The target is the Wadjet protein JetD C-terminal domain-containing protein from Betaproteobacteria.

Target sequence: MRRVFRVVDFNSALLPGGKDQDITVSHDTFSCLDPRVSRVFITENEVNFLAFPDLEDSLVIFGGGYGFDMLQQAQWLHTKVVYYWGDLDTHGFATLDQLRNHLPHAVSFLMDSATLMAHREQWVTEPQPILRDLPRLTLQERAVYDSIRWQRLQDNVYVRLEQERISFGWLMQALNDIRLFTP

Starting minibinder sequence: NSESERRLREIEEMFEELKKQGLTPADVDYLHSELIAMIKETDDPDVRRRALKVIRALYRYVMSRQ

The two are predicted to dock like this:
Amino acid sequence: MRRVFRVVDFNSALLPGGKDQDITVSHDTFSCLDPRVSRVFITENEVNFLAFPDLEDSLVIFGGGYGFDMLQQAQWLHTKVVYYWGDLDTHGFATLDQLRNHLPHAVSFLMDSATLMAHREQWVTEPQPILRDLPRLTLQERAVYDSIRWQRLQDNVYVRLEQERISFGWLMQALNDIRLFTP
Amino acid sequence: NSESERRLREIEEMFEELKKQGLTPADVDYLHSELIAMIKETDDPDVRRRALKVIRALYRYVMSRQ
Repeated sequence: MRRVFRVVDFNSALLPGGKDQDITVSHDTFSCLDPRVSRVFITENEVNFLAFPDLEDSLVIFGGGYGFDMLQQAQWLHTKVVYYWGDLDTHGFATLDQLRNHLPHAVSFLMDSATLMAHREQWVTEPQPILRDLPRLTLQERAVYDSIRWQRLQDNVYVRLEQERISFGWLMQALNDIRLFTP
Repeated sequence: NSESERRLREIEEMFEELKKQGLTPADVDYLHSELIAMIKETDDPDVRRRALKVIRALYRYVMSRQ
């Protein structure tokens, strides 16, 4: 199977003419890029990938269907701030843990306790949770993961917040904080 | 026209009308939620493409006011 990457290039960082476009590149091309951005967002949800807000100095990568070992081979990615945005559920944290095996500097985005608690009305049930320990989570991420996998948020429920259910106001505030307080 | 096409036009018209008065945070959250649901649920690639254009216009509207 041919390995390709889908990216949104807001800033003409990859191709001239900088448009809000879904660009697909081969693995070999992706590894050789030199994007002029400081920030990279990896999202597993196609809707959030396609609808990701325009953000200066940033690139968005669709993480679905790729092997993270291929992302590791892109040397330029190791010099960027890498944000990972997955569902707030045990599988999202397991994917973050796996990503960090290849990109140890990856930072979770909107997978924190504040985000989870601000969206209680959007909580659903995760049907087949992961229960194993995830060694590459931060203390704060682990606290959220434990609260889900040990059903501490609702009796007999593995709470799940789908990333596309996060309110626009919450998302835009988080992105604005990144824009103002990180280079 | 399909039901999703009709709904998209309703959302487009609502966005343009509300912009005349200035969108409240509640208006923005409502429009965003409806557009996200439409992008997720529609089988019509033209509706999806147009909904994405509207949601990006919504983002730009909000960013311009910060």

All structures and changes in binding described here are computational predictions, not experimental observations.

## Mutant 1: R60K

The R60K variant shows essentially unchanged predicted binding, so the starting sequence remains the working design. R60, in helix 3 of the binder, forms salt bridges with target D20 and D54. Lysine keeps the positive charge but makes no stable contact with the target, which suggests that these bridges contribute little.

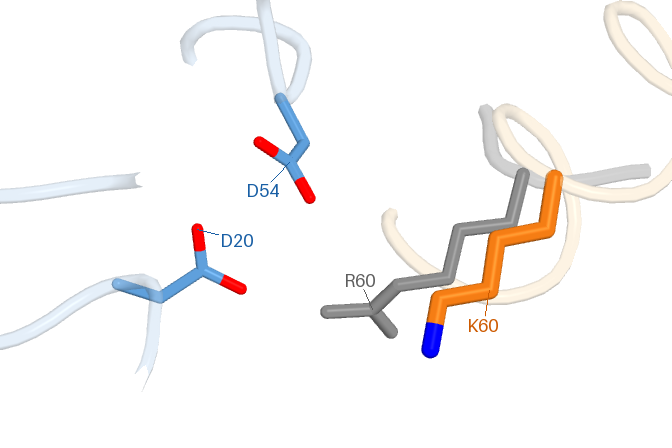
R60K near target D20 and D54, with the old side chain in gray, the new one in orange and target residues in blue. Here and below, any dashes link polar atoms that lie close in one sampled model; some don't hold up in repeat predictions, and the text doesn't count them.

## Mutant 2: Y59I

Y59I, also in helix 3, neither helps nor hurts modelled binding and is not retained. The tyrosine hydrogen-bonds to the backbone of target A51 and packs against target A51, F52, P53 and F168. Isoleucine, which has no polar side-chain group, keeps only the packing on P53 and F168. Binder K40 and L52 also lose contact with target V47 and A51, respectively. The aromatic ring appears dispensable, although the contacts do not explain why these losses cost so little.

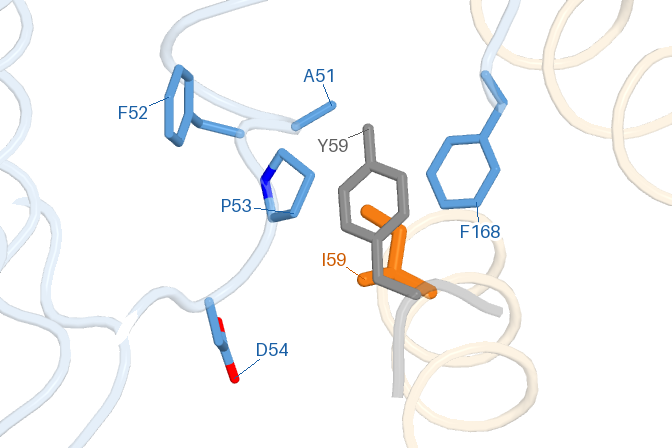
Y59I with target A51, F52, P53, D54 and F168.

## Mutant 3: R60N

In the R60N variant, the binder's predicted hold on the target is weaker, and the working design keeps R60. The short, neutral asparagine gives up the salt bridges to target D20 and D54, while binder L58 gains contact with target F168. Lysine lost the same bridges without penalty, so their loss alone does not account for the decline. Asparagine's low helix propensity may contribute.

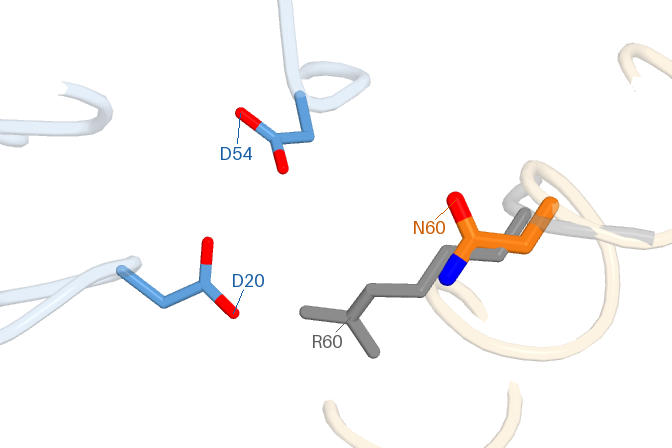
R60N beside target D20 and D54.

## Mutant 4: I55H and V62F

The binder with I55H and V62F falls far short of the working design in predicted binding, and the pair is dropped. In helix 3, I55 normally rests against target A51 and V62 against target F168. The mutant cannot be placed on the target with confidence, so its new contacts are unknown. A polar histidine at a nonpolar contact or a bulky phenylalanine in place of valine could disrupt the fit, but the effects cannot be separated.

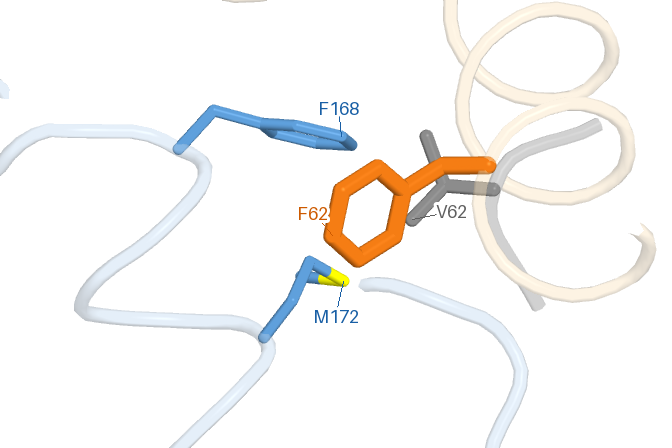
V62F with target F168 and M172.

## Mutant 5: L52I and I55E

Carrying L52I and I55E, the binder is expected to bind far more weakly, and neither substitution is kept. In helix 3 of the working design, L52 packs against target L50 and A51, and I55 against A51. The mutant again has no reliable bound arrangement. Placing a carboxylate on this nonpolar patch is a plausible cause, though the β-branched isoleucine at position 52 may also fit poorly.

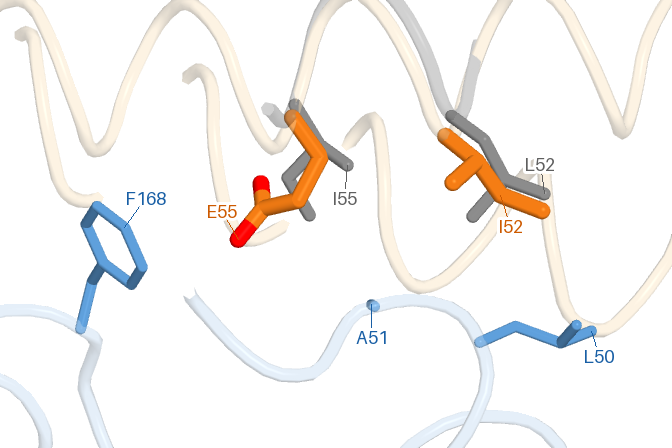
L52I and I55E near target L50, A51 and F168.

## Mutant 6: R60T

The R60T variant shows about the same computed binding as the working design, which stays as it is. Like lysine and asparagine, threonine loses the salt bridges to target D20 and D54 and makes no lasting contact of its own. Position 60 therefore seems not to need a positive charge. Threonine is also a poor helix former, which weakens that explanation for R60N and leaves the asparagine result unresolved.

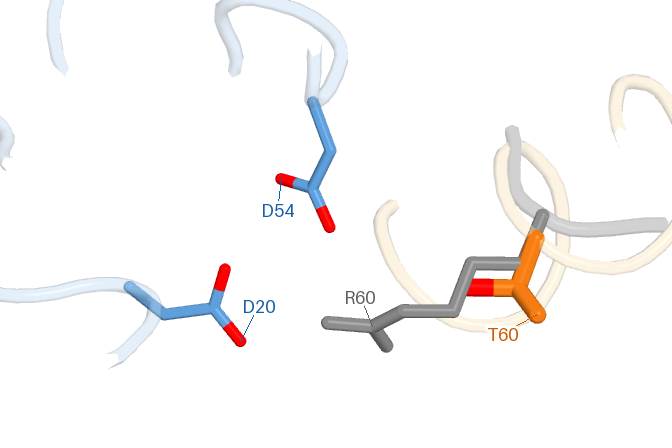
R60T beside target D20 and D54.

## Mutant 7: R56N and Y59K

Together, R56N and Y59K hurt predicted binding and are not carried forward. R56, in helix 3, lies against target D20 and hydrogen-bonds to the backbone of target L50 and F52, whereas the shorter asparagine only grazes L50 and A51. K59 loses the tyrosine's hydrogen bond and packing at target A51. It still packs on target F52, P53 and F168, and adds a hydrogen bond to the F52 backbone and a salt bridge with target D54.

Elsewhere, binder R48 pairs with target E46, binder M63 meets target D54, binder K40 shifts its packing from target V47 to E164, and binder L52 leaves target A51. The new contacts evidently do not compensate. Lost reach at position 56 may matter, but neither substitution is tested alone.

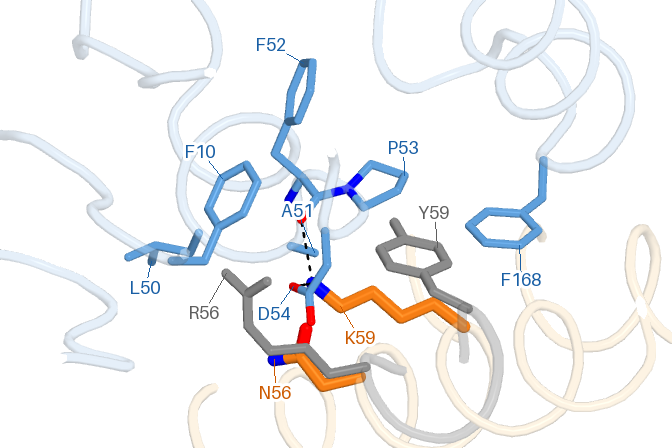
R56N and Y59K with target F10, L50, A51, F52, P53, D54 and F168.

## Mutant 8: K40I

In the K40I variant, the modelled grip on the target is weaker, so K40 stays. This helix 2 lysine packs on target V47 and forms salt bridges with target E162 and E164, while lying close to the like-charged target R165. Isoleucine removes that repulsion but is left only packing against E164. Pairing with the acidic residues probably outweighs the cost of sitting near R165.

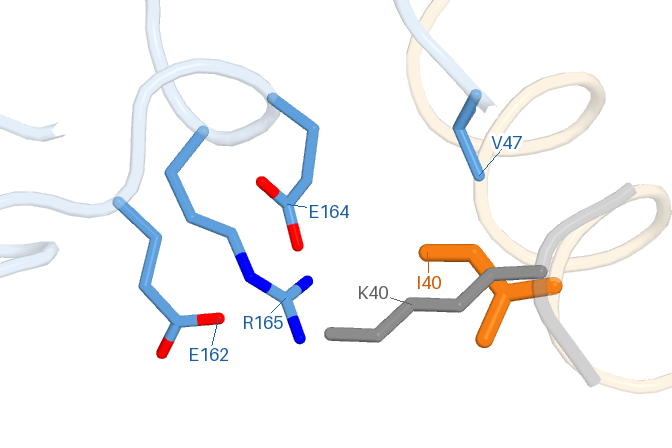
K40I among target V47, E162, E164 and R165.

## Mutant 9: Y59Q

The binder with Y59Q is predicted to outbind the working design by a wide margin and replaces it. Glutamine preserves the hydrogen bond to the backbone of target A51 and the packing against target P53 and F168. It sheds the tyrosine's packing on A51 and F52, and binder R56 no longer packs against target D20.

A slimmer, flexible side chain may satisfy the backbone more comfortably than a rigid ring. This would fit the neutral result for isoleucine, which removes the ring but also the hydrogen bond. The contacts alone do not explain the size of the gain.

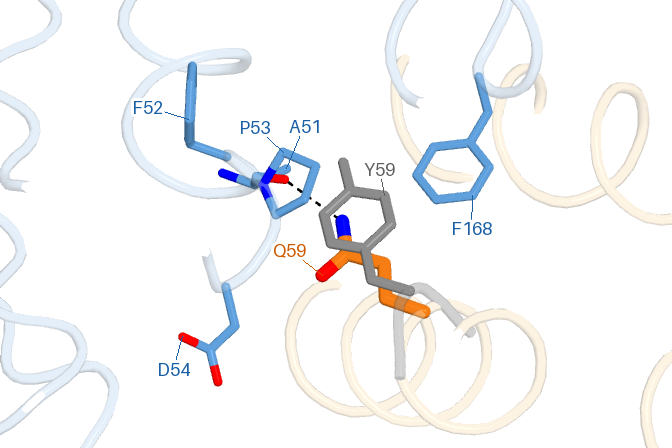
Y59Q with target A51, F52, P53, D54 and F168.

## Mutant 10: K53R

Carrying K53R, the binder is predicted to be no different from the working design, which keeps Q59 and K53. Neither lysine nor arginine at this helix 3 position engages the target consistently. A neutral result is reasonable for a charge-preserving exchange outside the interface.

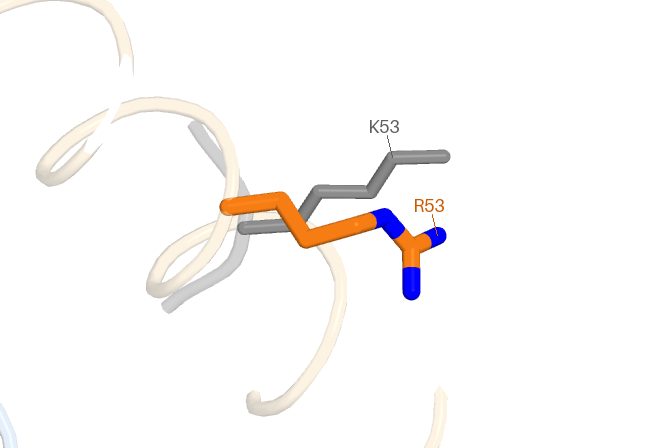
K53R, with no target residue close enough to be drawn.

## Mutant 11: A37D and R56K

The variant with A37D and R56K shows improved predicted binding and becomes the working design, with Q59 retained. In helix 2, A37 has no persistent target contact, whereas aspartate forms a salt bridge with target R165, the positive residue near binder K40.

Before the substitution, binder R56 packs against target A51 and hydrogen-bonds to the backbone of target L50 and F52. Lysine keeps only the F52 bond from that set but adds salt bridges to target D20 and D54. Better charge pairing on both helices is a plausible reason for the gain, though neither substitution can be credited individually.

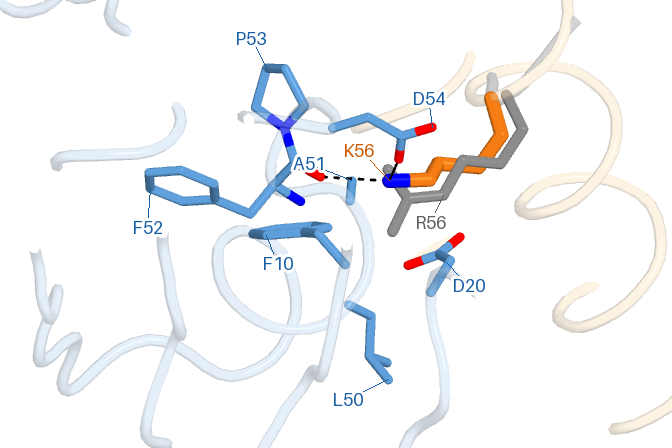
R56K with target F10, D20, L50, A51, F52, P53 and D54.

## Mutant 12: I39Y

I39Y hurts computed binding and is discarded. I39, in helix 2, packs against target V47. Tyrosine keeps that contact and extends to target L50, so no lost contact explains the decline. Its larger, partly polar side chain may suit this nonpolar spot less well than a compact aliphatic one.

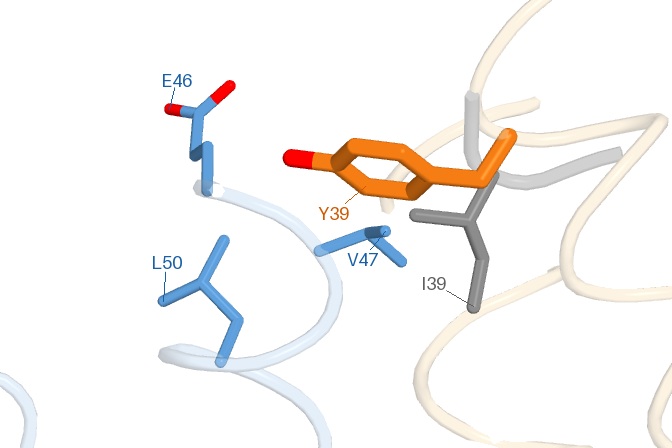
I39Y near target E46, V47 and L50.

## Mutant 13: I36F and I39Y

With I36F and I39Y together, the predicted hold on the target is far weaker, and the working design is unchanged. I36, in helix 2, packs against target V47 and E164, and phenylalanine additionally reaches target A51. Y39, like the isoleucine it replaces, contacts V47.

The losses appear on binder helix 3, where I55 leaves target A51 and K56 loses its hydrogen bond to target F52 and its salt bridge to target D54. The paired aromatic rings may crowd the surface around V47 and keep the neighboring helix from seating properly.

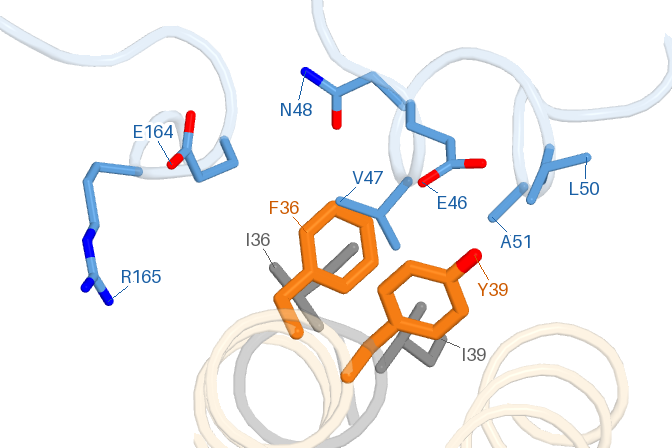
I36F and I39Y with target E46, V47, N48, L50, A51, E164 and R165.

## Mutant 14: I36F

The binder with I36F alone underperforms the working design in the predictions, so I36 is retained. Phenylalanine keeps the packing on target V47 and E164 and adds contact with target N48. As at position 39, touching more of the target does not help. Each aromatic substitution is unfavorable alone and the pair is more so, consistent with limited room around V47.

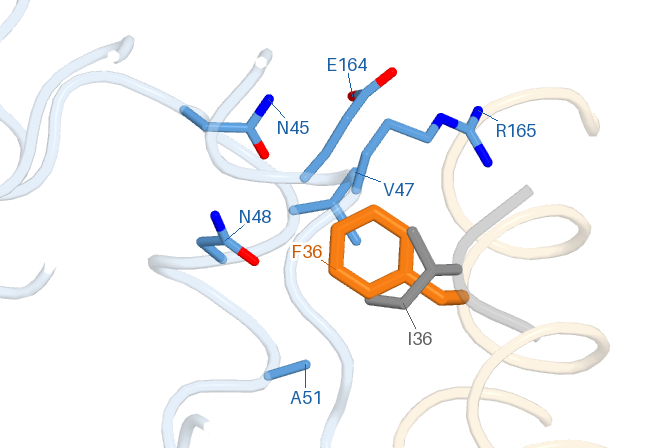
I36F with target N45, V47, N48, A51, E164 and R165.

## Mutant 15: K56F and Q59E

Carrying K56F and Q59E, the binder is expected to be weaker than the working design, and the pair is not adopted. F56 merely packs on target A51, losing the lysine's salt bridges to target D20 and D54 and its hydrogen bond to the target F52 backbone. E59 still packs against target P53 and F168, but trades the backbone hydrogen bond at A51 for one at D54, against which it also packs. Removing a positive charge and adding a negative one beside acidic target residues is probably unfavorable, although each substitution's share is unknown.

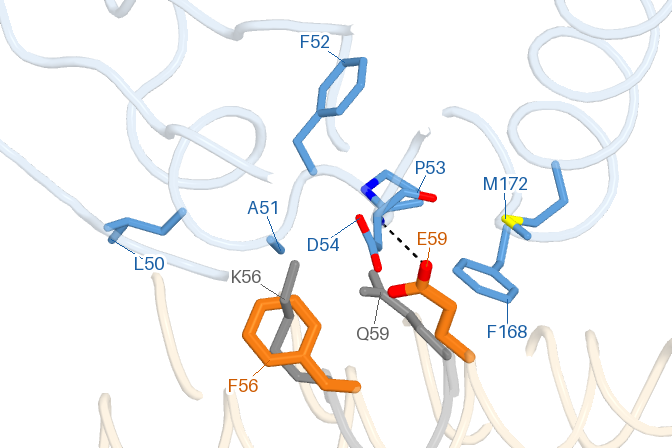
K56F and Q59E with target L50, A51, F52, P53, D54, F168 and M172.

## Final design

The best design overall is mutant 11, which carries A37D, R56K and Y59Q. It has a confidently modelled interface and is predicted to bind far better than the starting sequence.

Final sequence: NSESERRLREIEEMFEELKKQGLTPADVDYLHSELIDMIKETDDPDVRRRALKVIKALQRYVMSRQ

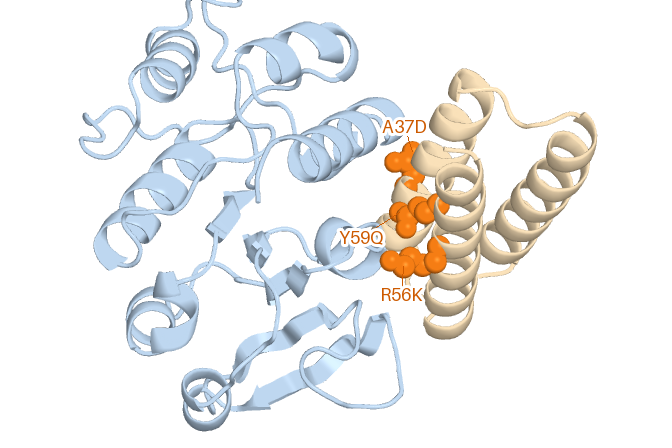
The final complex, with the target in pale blue, the binder in pale orange and side chains that differ from the start as orange spheres.

The predictions favor a binder whose helices 2 and 3 cover target V47, L50 and A51 with aliphatic side chains, here I36, I39, L52 and I55. Binder V28, H32 and V62 pack against target F168, binder M63 against target M172, and binder D29 hydrogen-bonds to the target G169 backbone. None of these last five positions is varied alone, so their preferences remain open.

The clearest gain comes from glutamine at binder position 59, a neutral side chain that bonds to the target A51 backbone while packing on P53 and F168. Complementary charge is also favored, with binder K40 facing target E164 and, as a jointly tested pair, binder D37 facing target R165 and binder K56 facing target D20 and D54. Binder position 53 tolerates arginine, and position 60 tolerates lysine or threonine but not asparagine.

The predictions disfavor aromatic rings at binder positions 36 and 39 and replacing K40 with a hydrophobic residue. On the weaker evidence of paired substitutions, they also disfavor polar or charged residues at 55, extra bulk at 62, loss of the long basic side chain at 56 and a charge at 59.